The target is 8-oxo-dGTP diphosphatase from Bdellovibrio, an enzyme of the Nudix hydrolase family.

Target sequence: MTKQPVLVVAAVIQRQEDPEGRILVVRRGPDQSGAGFWEFPGGKVEAGEAPEQALAREITEELALNIRVHDLIGEVDFAYPSKTIRLRVYWASVKGGEDLVLTEHDDFRWQRAEEIDVMSLSAADRPFVEKILNGYGKR

Starting sequence of the 64-residue minibinder: PETEEERIYRYIEAIFKALEEVGASDSDWSDFLAMVTNAAAMPLEEFKRLAKELLRKLERKRNQ

Computed backbone of the complex, before any changes:
Amino acid sequence: MTKQPVLVVAAVIQRQEDPEGRILVVRRGPDQSGAGFWEFPGGKVEAGEAPEQALAREITEELALNIRVHDLIGEVDFAYPSKTIRLRVYWASVKGGEDLVLTEHDDFRWQRAEEIDVMSLSAADRPFVEKILNGYGKR
Amino acid sequence: PETEEERIYRYIEAIFKALEEVGASDSDWSDFLAMVTNAAAMPLEEFKRLAKELLRKLERKRNQ
Repeated sequence: MTKQPVLVVAAVIQRQEDPEGRILVVRRGPDQSGAGFWEFPGGKVEAGEAPEQALAREITEELALNIRVHDLIGEVDFAYPSKTIRLRVYWASVKGGEDLVLTEHDDFRWQRAEEIDVMSLSAADRPFVEKILNGYGKR
Repeated sequence: PETEEERIYRYIEAIFKALEEVGASDSDWSDFLAMVTNAAAMPLEEFKRLAKELLRKLERKRNQ
């Protein structure tokens, strides 16, 4: 009955030199489902790929950023009869001052976690804001 | 008659199968995952519309 989950990864990205610890959120573009909602960027893990590899690949493809993946913040499962979707969210950082390039998303913000309008986020990402504020997975 | 929840699950199951059969793109998977993870926060009619659109898109890919 239960098969391997569809594994999805997302990143809470900070610039290493930002003393305010602002994190990146991105807005889904008009050609995406859920257009106008904000999210932590990421995507599906491919067969044979480690989760950290998939996350780095997705961020490069979507944003042209080179990230280092850090500790897991948490995970949540969405279970259906034939499959489970498992979302794993990680801390990540950007080493340099590289310019972000949007390829599918239509906006971005670097903002402190306290400033995030939780209701503007995709529903799957909302529970992780509280974990971020409580420092889960940091250090 | 089928409940709304059971209908949602049937759409999700059909889309899972279609995505796998066609070797769907990252964009198709992203749209599906966004739809599924937000299903409880979405009006049923919106979910059905998005699900039908995605299924039709995937069926066209399958037939090419």

The site on the target combines hydrophobic strand residues (V6, V8, F78, Y80 and I85) with the basic side chains of R28, K44 and K83. Around them lie loops carrying S33, P81 and S82, and the stretch from S122 to A124 that leads into a helix. The binder lays helix 1 beside the target's Y80 to K83 and runs helix 2 across the rest of the site.

All structures and binding outcomes here come from computation, and none from measurement. Each round makes its substitutions in the incumbent, the best design so far, and is judged against it.

## Round 1: A34F

A34, on binder helix 2, only grazes the target's R28 and S33. With phenylalanine there, the design is far more likely to bind, by the model, and becomes the incumbent. The ring rests against target R28, S33, G34 and F37, probably filling a hollow that a methyl group leaves empty.

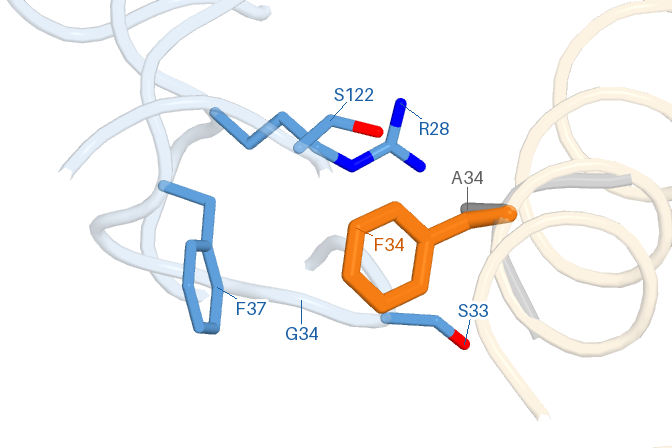
A34F, with the old side chain in gray, the new one in orange, and target R28, S33, G34 and F37 in blue. Here and below, any dashes link polar atoms that lie close in one sampled model; some don't hold up in repeat predictions, and the text doesn't count them.

## Round 2: D31E

The binder's D31, on helix 2, forms a salt bridge with target R28 and a hydrogen bond to the backbone of target S33. Glutamate underperforms in silico, so aspartate stays. E31 still bonds to S33 but loses the backbone bond and the salt bridge, while binder S30 lets go of R28. Since the charge is unchanged, the extra length is the likely problem.

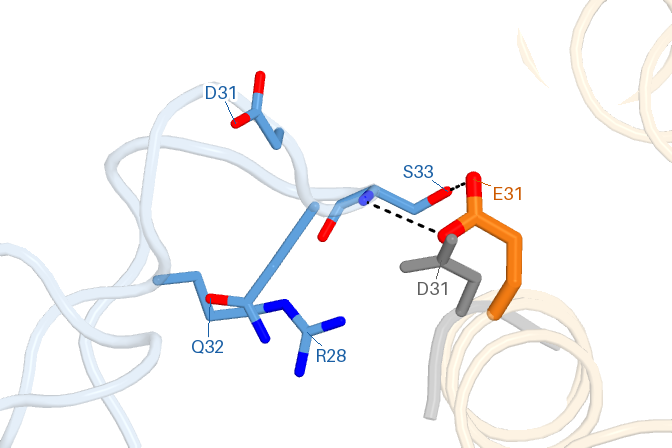
D31E beside target R28, Q32 and S33.

## Round 3: F16S

On helix 1, F16 lies against the target's K83 and I85. Serine is predicted to boost binding and is carried forward. S16 keeps only the contact with K83, which binder F32 now also reaches. Removing one bulky ring may give another room to settle.

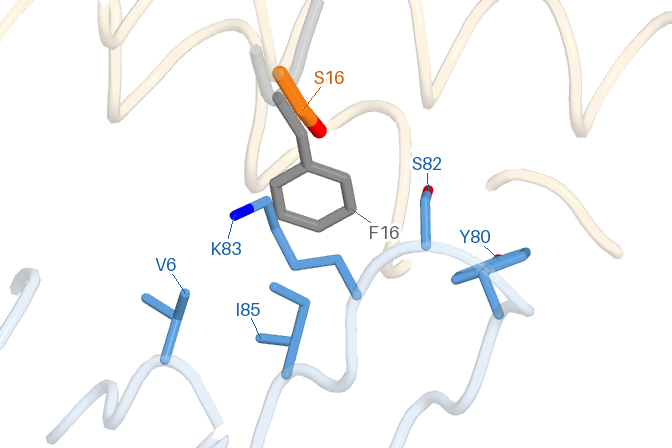
F16S near target Y80, K83 and I85.

## Round 4: I8V and W29E

I8 on helix 1 just brushes target Y80, while W29 on helix 2 covers target V6 and K44. Together the substitutions are expected to hurt badly, and neither is kept. V8 of the binder has no lasting contact, and E29 gains a salt bridge to K44 but leaves V6. An exposed charge pair may be poor compensation for tryptophan's broad surface, though I8V could contribute.

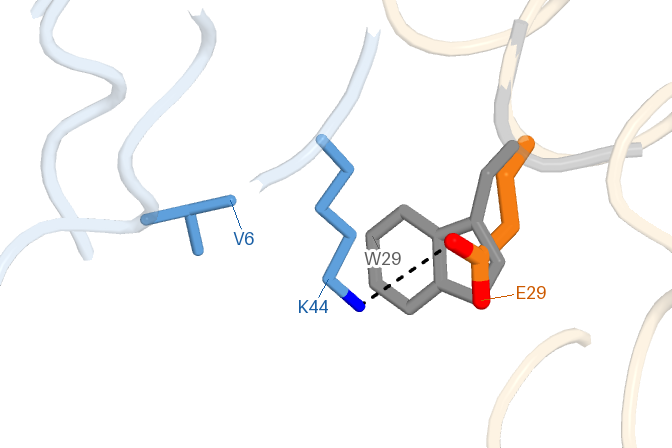
W29E with target V6 and K44.

## Round 5: N38F

N38, on helix 2, sits against target A123 and hydrogen-bonds to its backbone and to target S122. Phenylalanine is predicted to diminish binding sharply and is dropped. The ring touches target F37, S122, A123 and R126 but cannot make those bonds, suggesting that polar pairing matters more here than added surface.

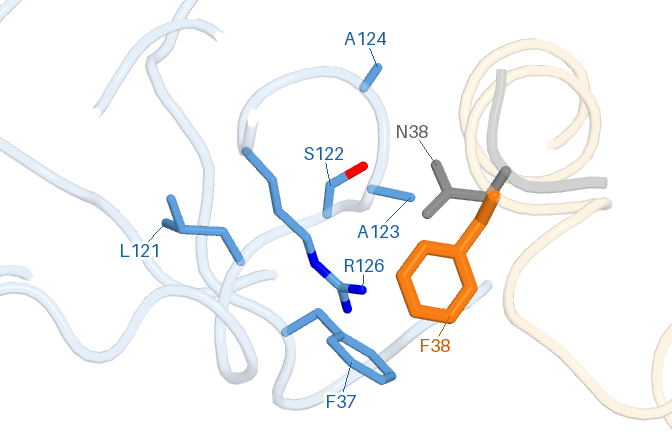
N38F among target F37, S122, A123 and R126.

## Round 6: D31E and T37I

Binder D31, the partner of target R28 and S33, changes along with T37, a helix 2 residue touching target F78. The variant underperforms the incumbent by a wide margin in silico. I37 reaches target V8, F78, I85 and A124, but E31 is left with only glancing contact. D31E was already unfavorable alone and plausibly explains part of the loss; isoleucine's own effect is unresolved.

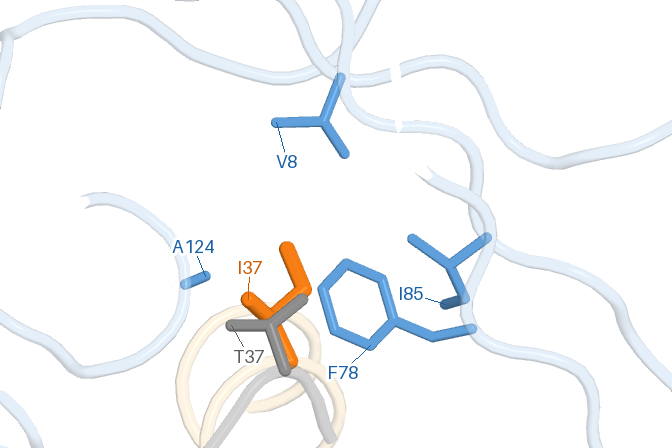
T37I with target V8, F78, I85 and A124.

## Round 7: F34V

The binder's F34 spans target R28, S33, G34 and F37. By the model, valine makes the design much less likely to bind, so phenylalanine remains. V34 reaches only R28. As with alanine, a short hydrophobic side chain seems unable to fill this space.

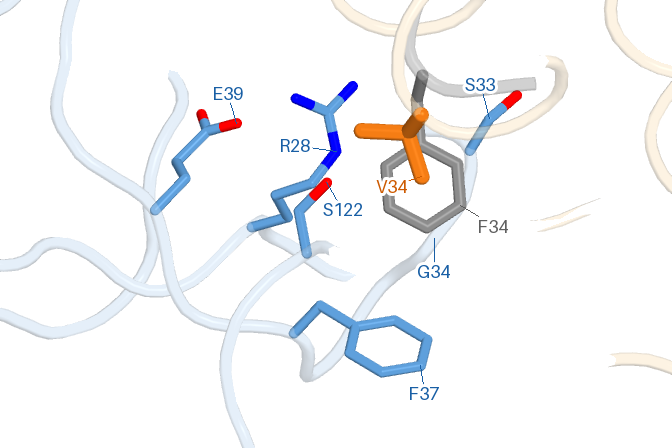
F34V facing target R28, S33, G34 and F37.

## Round 8: T37K and N38D

Binder T37 contacts target F78, and its neighbor N38 bonds to target S122 and A123. Charging both positions is expected to hurt greatly, and the incumbent stands. K37 touches target F78 and A124, while D38 keeps the hydrogen bonds and adds one to the A124 backbone. The contacts do not explain the loss, although partly burying charges may be costly.

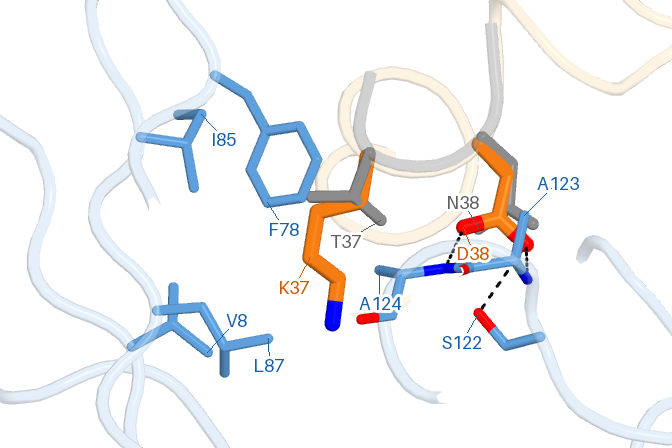
T37K and N38D with target F78, S122, A123 and A124.

## Round 9: Y9D and L33I

Y9 on helix 1 leans on target Y80 and P81, and L33 on helix 2 meets target V8 and I85. This pair outperforms in silico, and both substitutions enter the incumbent. D9 keeps P81 and hydrogen-bonds to the side chain and backbone of target S82, while binder I8 settles against Y80. I33 retains leucine's partners. The new loop bonds are a plausible cause, but neither substitution is tested alone.

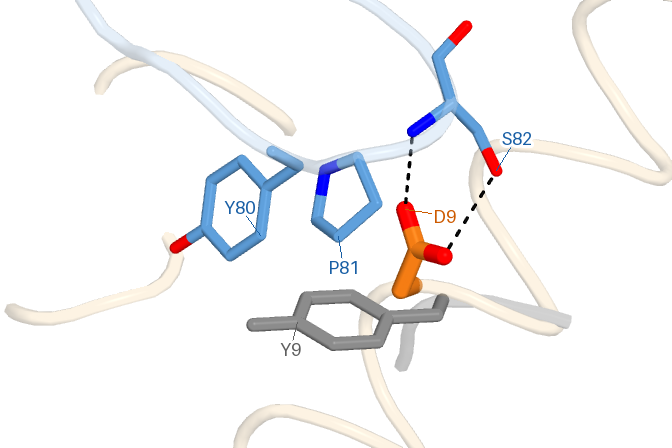
Y9D next to target Y80, P81 and S82.

## Round 10: F34Q and N38D

Binder F34 now touches target S122 as well as R28, S33, G34 and F37, and binder N38 still bonds to S122 and A123. Replacing both is predicted to diminish binding, so the variant is set aside. Q34 hydrogen-bonds to S122 but misses F37, and D38 hardly reaches A123. Either the lost aromatic contact or the lost asparagine bonds could be responsible.

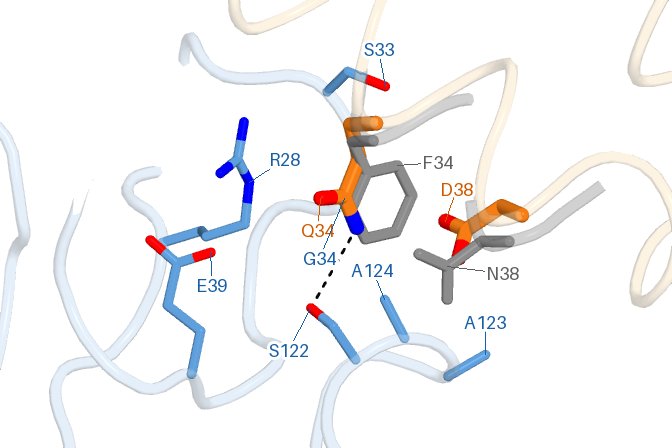
F34Q and N38D with target R28, S33, S122 and A123.

## Round 11: E5L and M35L

E5 on helix 1 skims target Y80, and M35 on helix 2 skims target S33. Leucine at both leaves predicted binding about the same, and the incumbent is retained. L5 rests on Y80, while L35 finds no consistent partner. Both positions appear peripheral.

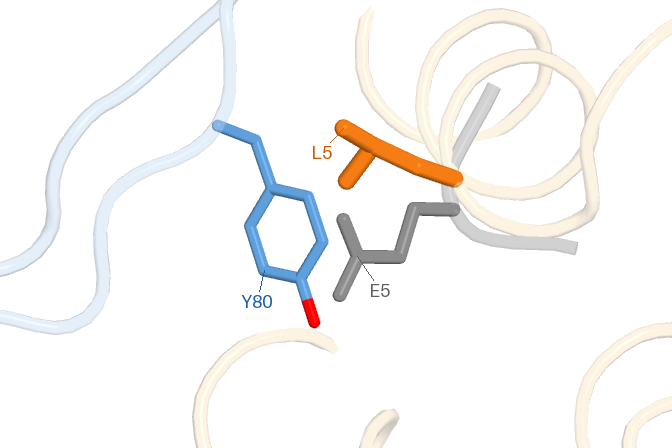
E5L beside target Y80.

## Round 12: A39Y

A39, on helix 2, makes only faint contact with target Y80. The tyrosine variant is less likely to bind, by the model, and is not kept. Y39 lies against Y80, but binder I8 loses its contact there, so the new ring may displace a more useful interaction.

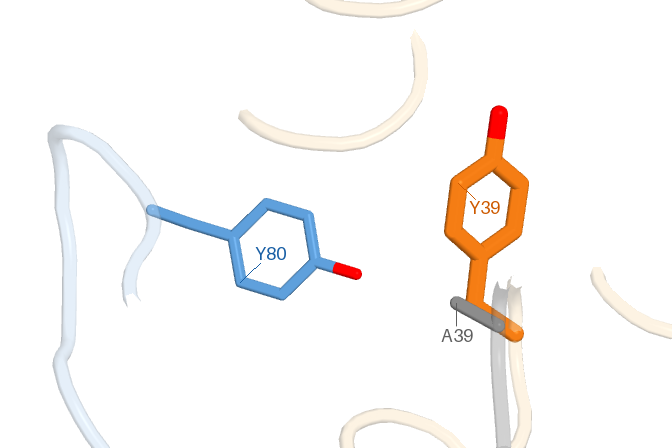
A39Y near target Y80.

## Round 13: E20S and V36L

E20 on helix 1 scarcely meets target K83, whereas V36 on helix 2 sits against target Y80 and I85. The substitutions are expected neither to help nor to hurt and are not adopted. S20 has no stable contact; L36 keeps valine's partners, adding K83 and a backbone hydrogen bond to Y80. Position 36 seems to tolerate a slightly larger aliphatic group.

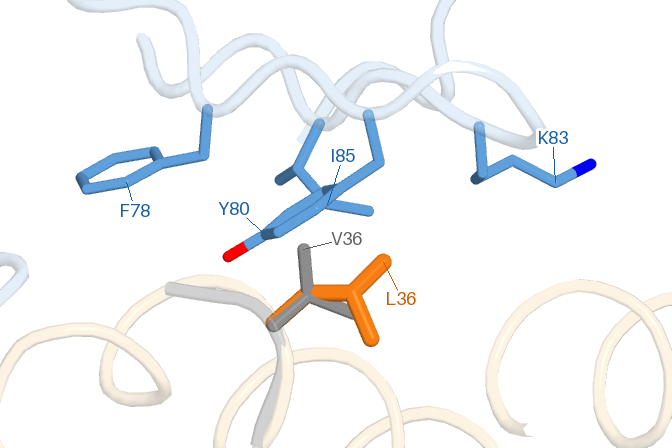
V36L with target Y80, K83 and I85.

## Round 14: F32D and N38H

On helix 2, F32 rests against target K83, and N38 bonds to target S122 and A123. In silico this combination underperforms severely and is discarded. The model cannot place the binder reliably, so there are no new contacts to interpret and no way to divide the blame.

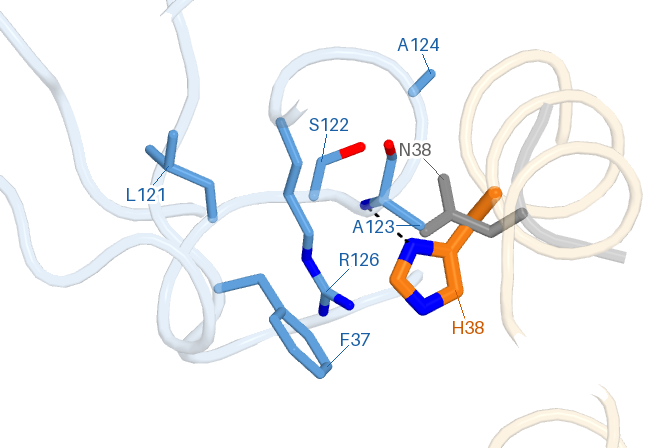
N38H with target F37, S122, A123 and R126.

## Round 15: E13R

E13, on helix 1, touches target S82. With the charge reversed, the design is about as likely to bind, by the model, and glutamate stays. R13 touches the same serine, which suggests that this contact depends little on charge.

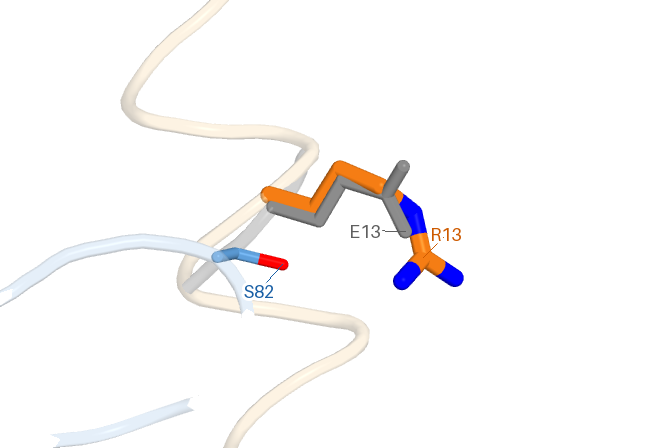
E13R alongside target S82.

## Round 16: S30E and T37W

S30 on helix 2 hydrogen-bonds to target R28, and binder T37 now nestles among target F78, I85 and A124. The pair is predicted to diminish binding steeply and is rejected. E30 loses the bond and lies near the target's acidic E58, E62 and E104. W37 adds target V8 and L87, while binder W29 leaves target V6. Charge repulsion, crowding by the large ring, or both may be at work.

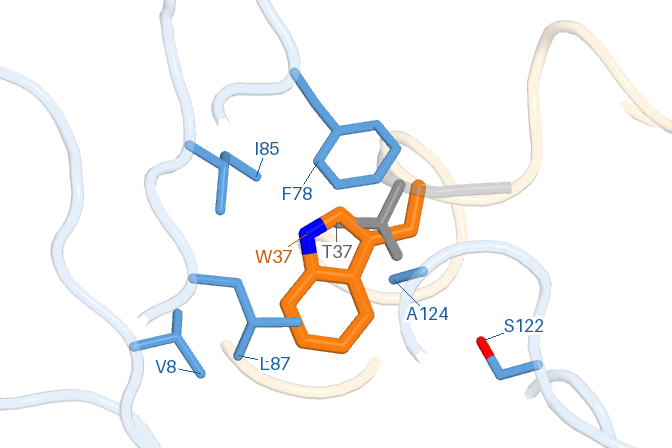
T37W among target V8, F78, I85, L87 and A124.

## Round 17: D31Y and F34D

Binder D31 and F34 both engage target R28 and S33, with the ring extending to target G34, F37 and S122. Substituting both is expected to hurt a great deal, so the incumbent holds. Y31 and D34 contact only S33, and binder S30 also loses its bond to R28. Releasing that arginine and emptying the space beside it probably account for the result.

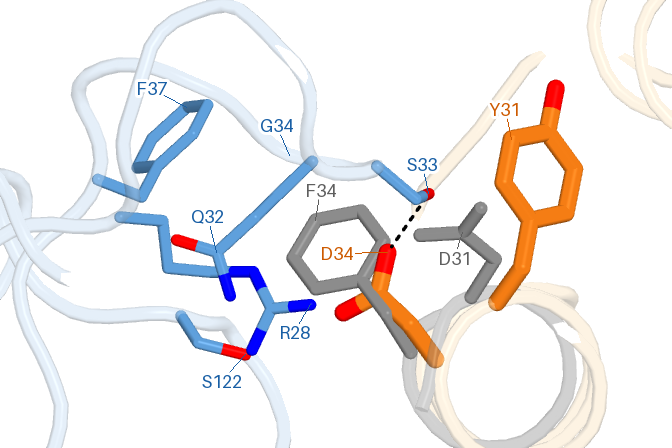
D31Y and F34D with target R28, S33, G34 and F37.

## Round 18: D31S

Here binder D31 changes alone, from an aspartate paired with target R28 and the S33 backbone to a serine. The variant performs on a par with the incumbent in silico and does not replace it. S31 gives up the salt bridge but keeps the backbone bond, and binder S30 gains a bond to target Q32. Read with round 2, this suggests that a short side chain bonding to that backbone matters more than negative charge.

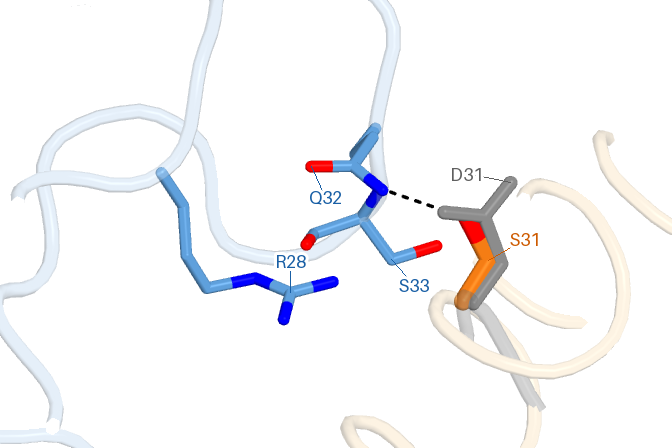
D31S near target R28, Q32 and S33.

## Round 19: F34Q and T37K

Binder F34 occupies the space between target R28, S33, G34, F37 and S122, while binder T37 meets target F78, I85 and A124. The double variant underperforms in silico and is left behind. Q34 bonds to S122 but loses G34 and F37, and binder N38 loses its own S122 bond. K37 keeps threonine's partners. Glutamine may compete with N38, and lysine's charge may suit its nonpolar surroundings poorly.

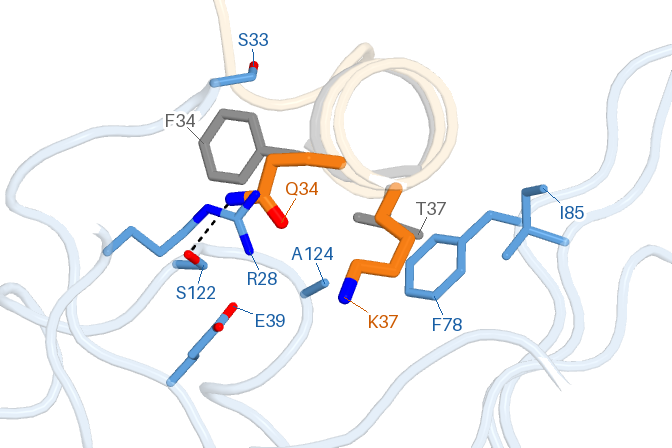
F34Q and T37K with target R28, S33, F78, I85 and S122.

## The final design and what the target wants

The best design of the series is the incumbent from round 9, carrying Y9D, F16S, L33I and A34F. By the model, it is far more likely to bind than the start, and its interface is predicted with confidence.

Final sequence: PETEEERIDRYIEAISKALEEVGASDSDWSDFIFMVTNAAAMPLEEFKRLAKELLRKLERKRNQ

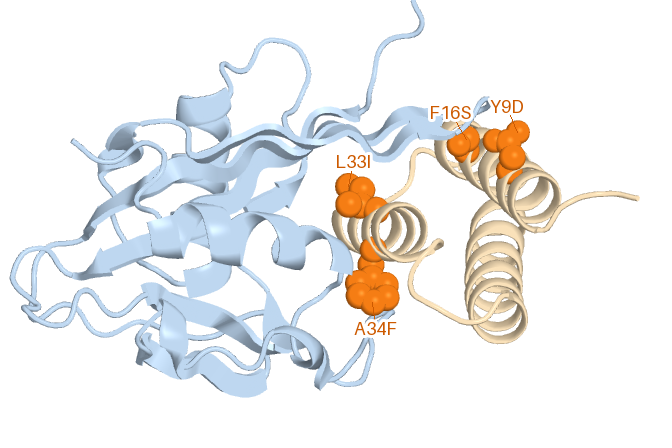
The final complex, with the target in pale blue, the binder in pale orange and the side chains that differ from the start as orange spheres.

The predictions favor an interface carried mainly by binder helix 2. The clearest preferences are phenylalanine at 34, filling the space by target R28 and F37, and asparagine at 38, bonding to target S122 and A123. Binder position 31 suits a short polar residue, aspartate or serine, that bonds to the target's S33 backbone.

Paired substitutions give weaker support to keeping the binder's W29, S30 and T37. Aliphatic residues at binder positions 33 and 36 cover the target's hydrophobic strands, and F32 rests on target K83. On helix 1, the predictions favor serine over phenylalanine at 16 and, in combination with L33I, an aspartate at 9 that bonds to target S82, while binder I8 and I12 lie against target Y80.

In the binder, the predictions argue against small side chains at 34, glutamate at 31, and aromatic rings at 38 or 39. With less certainty, they also disfavor polar residues at 34, acidic ones at 29, 30, 32 or 38, and bulk or charge at 37. Extra contact alone is a poor guide: the favored side chains fit the available space while preserving the hydrogen bonds around them.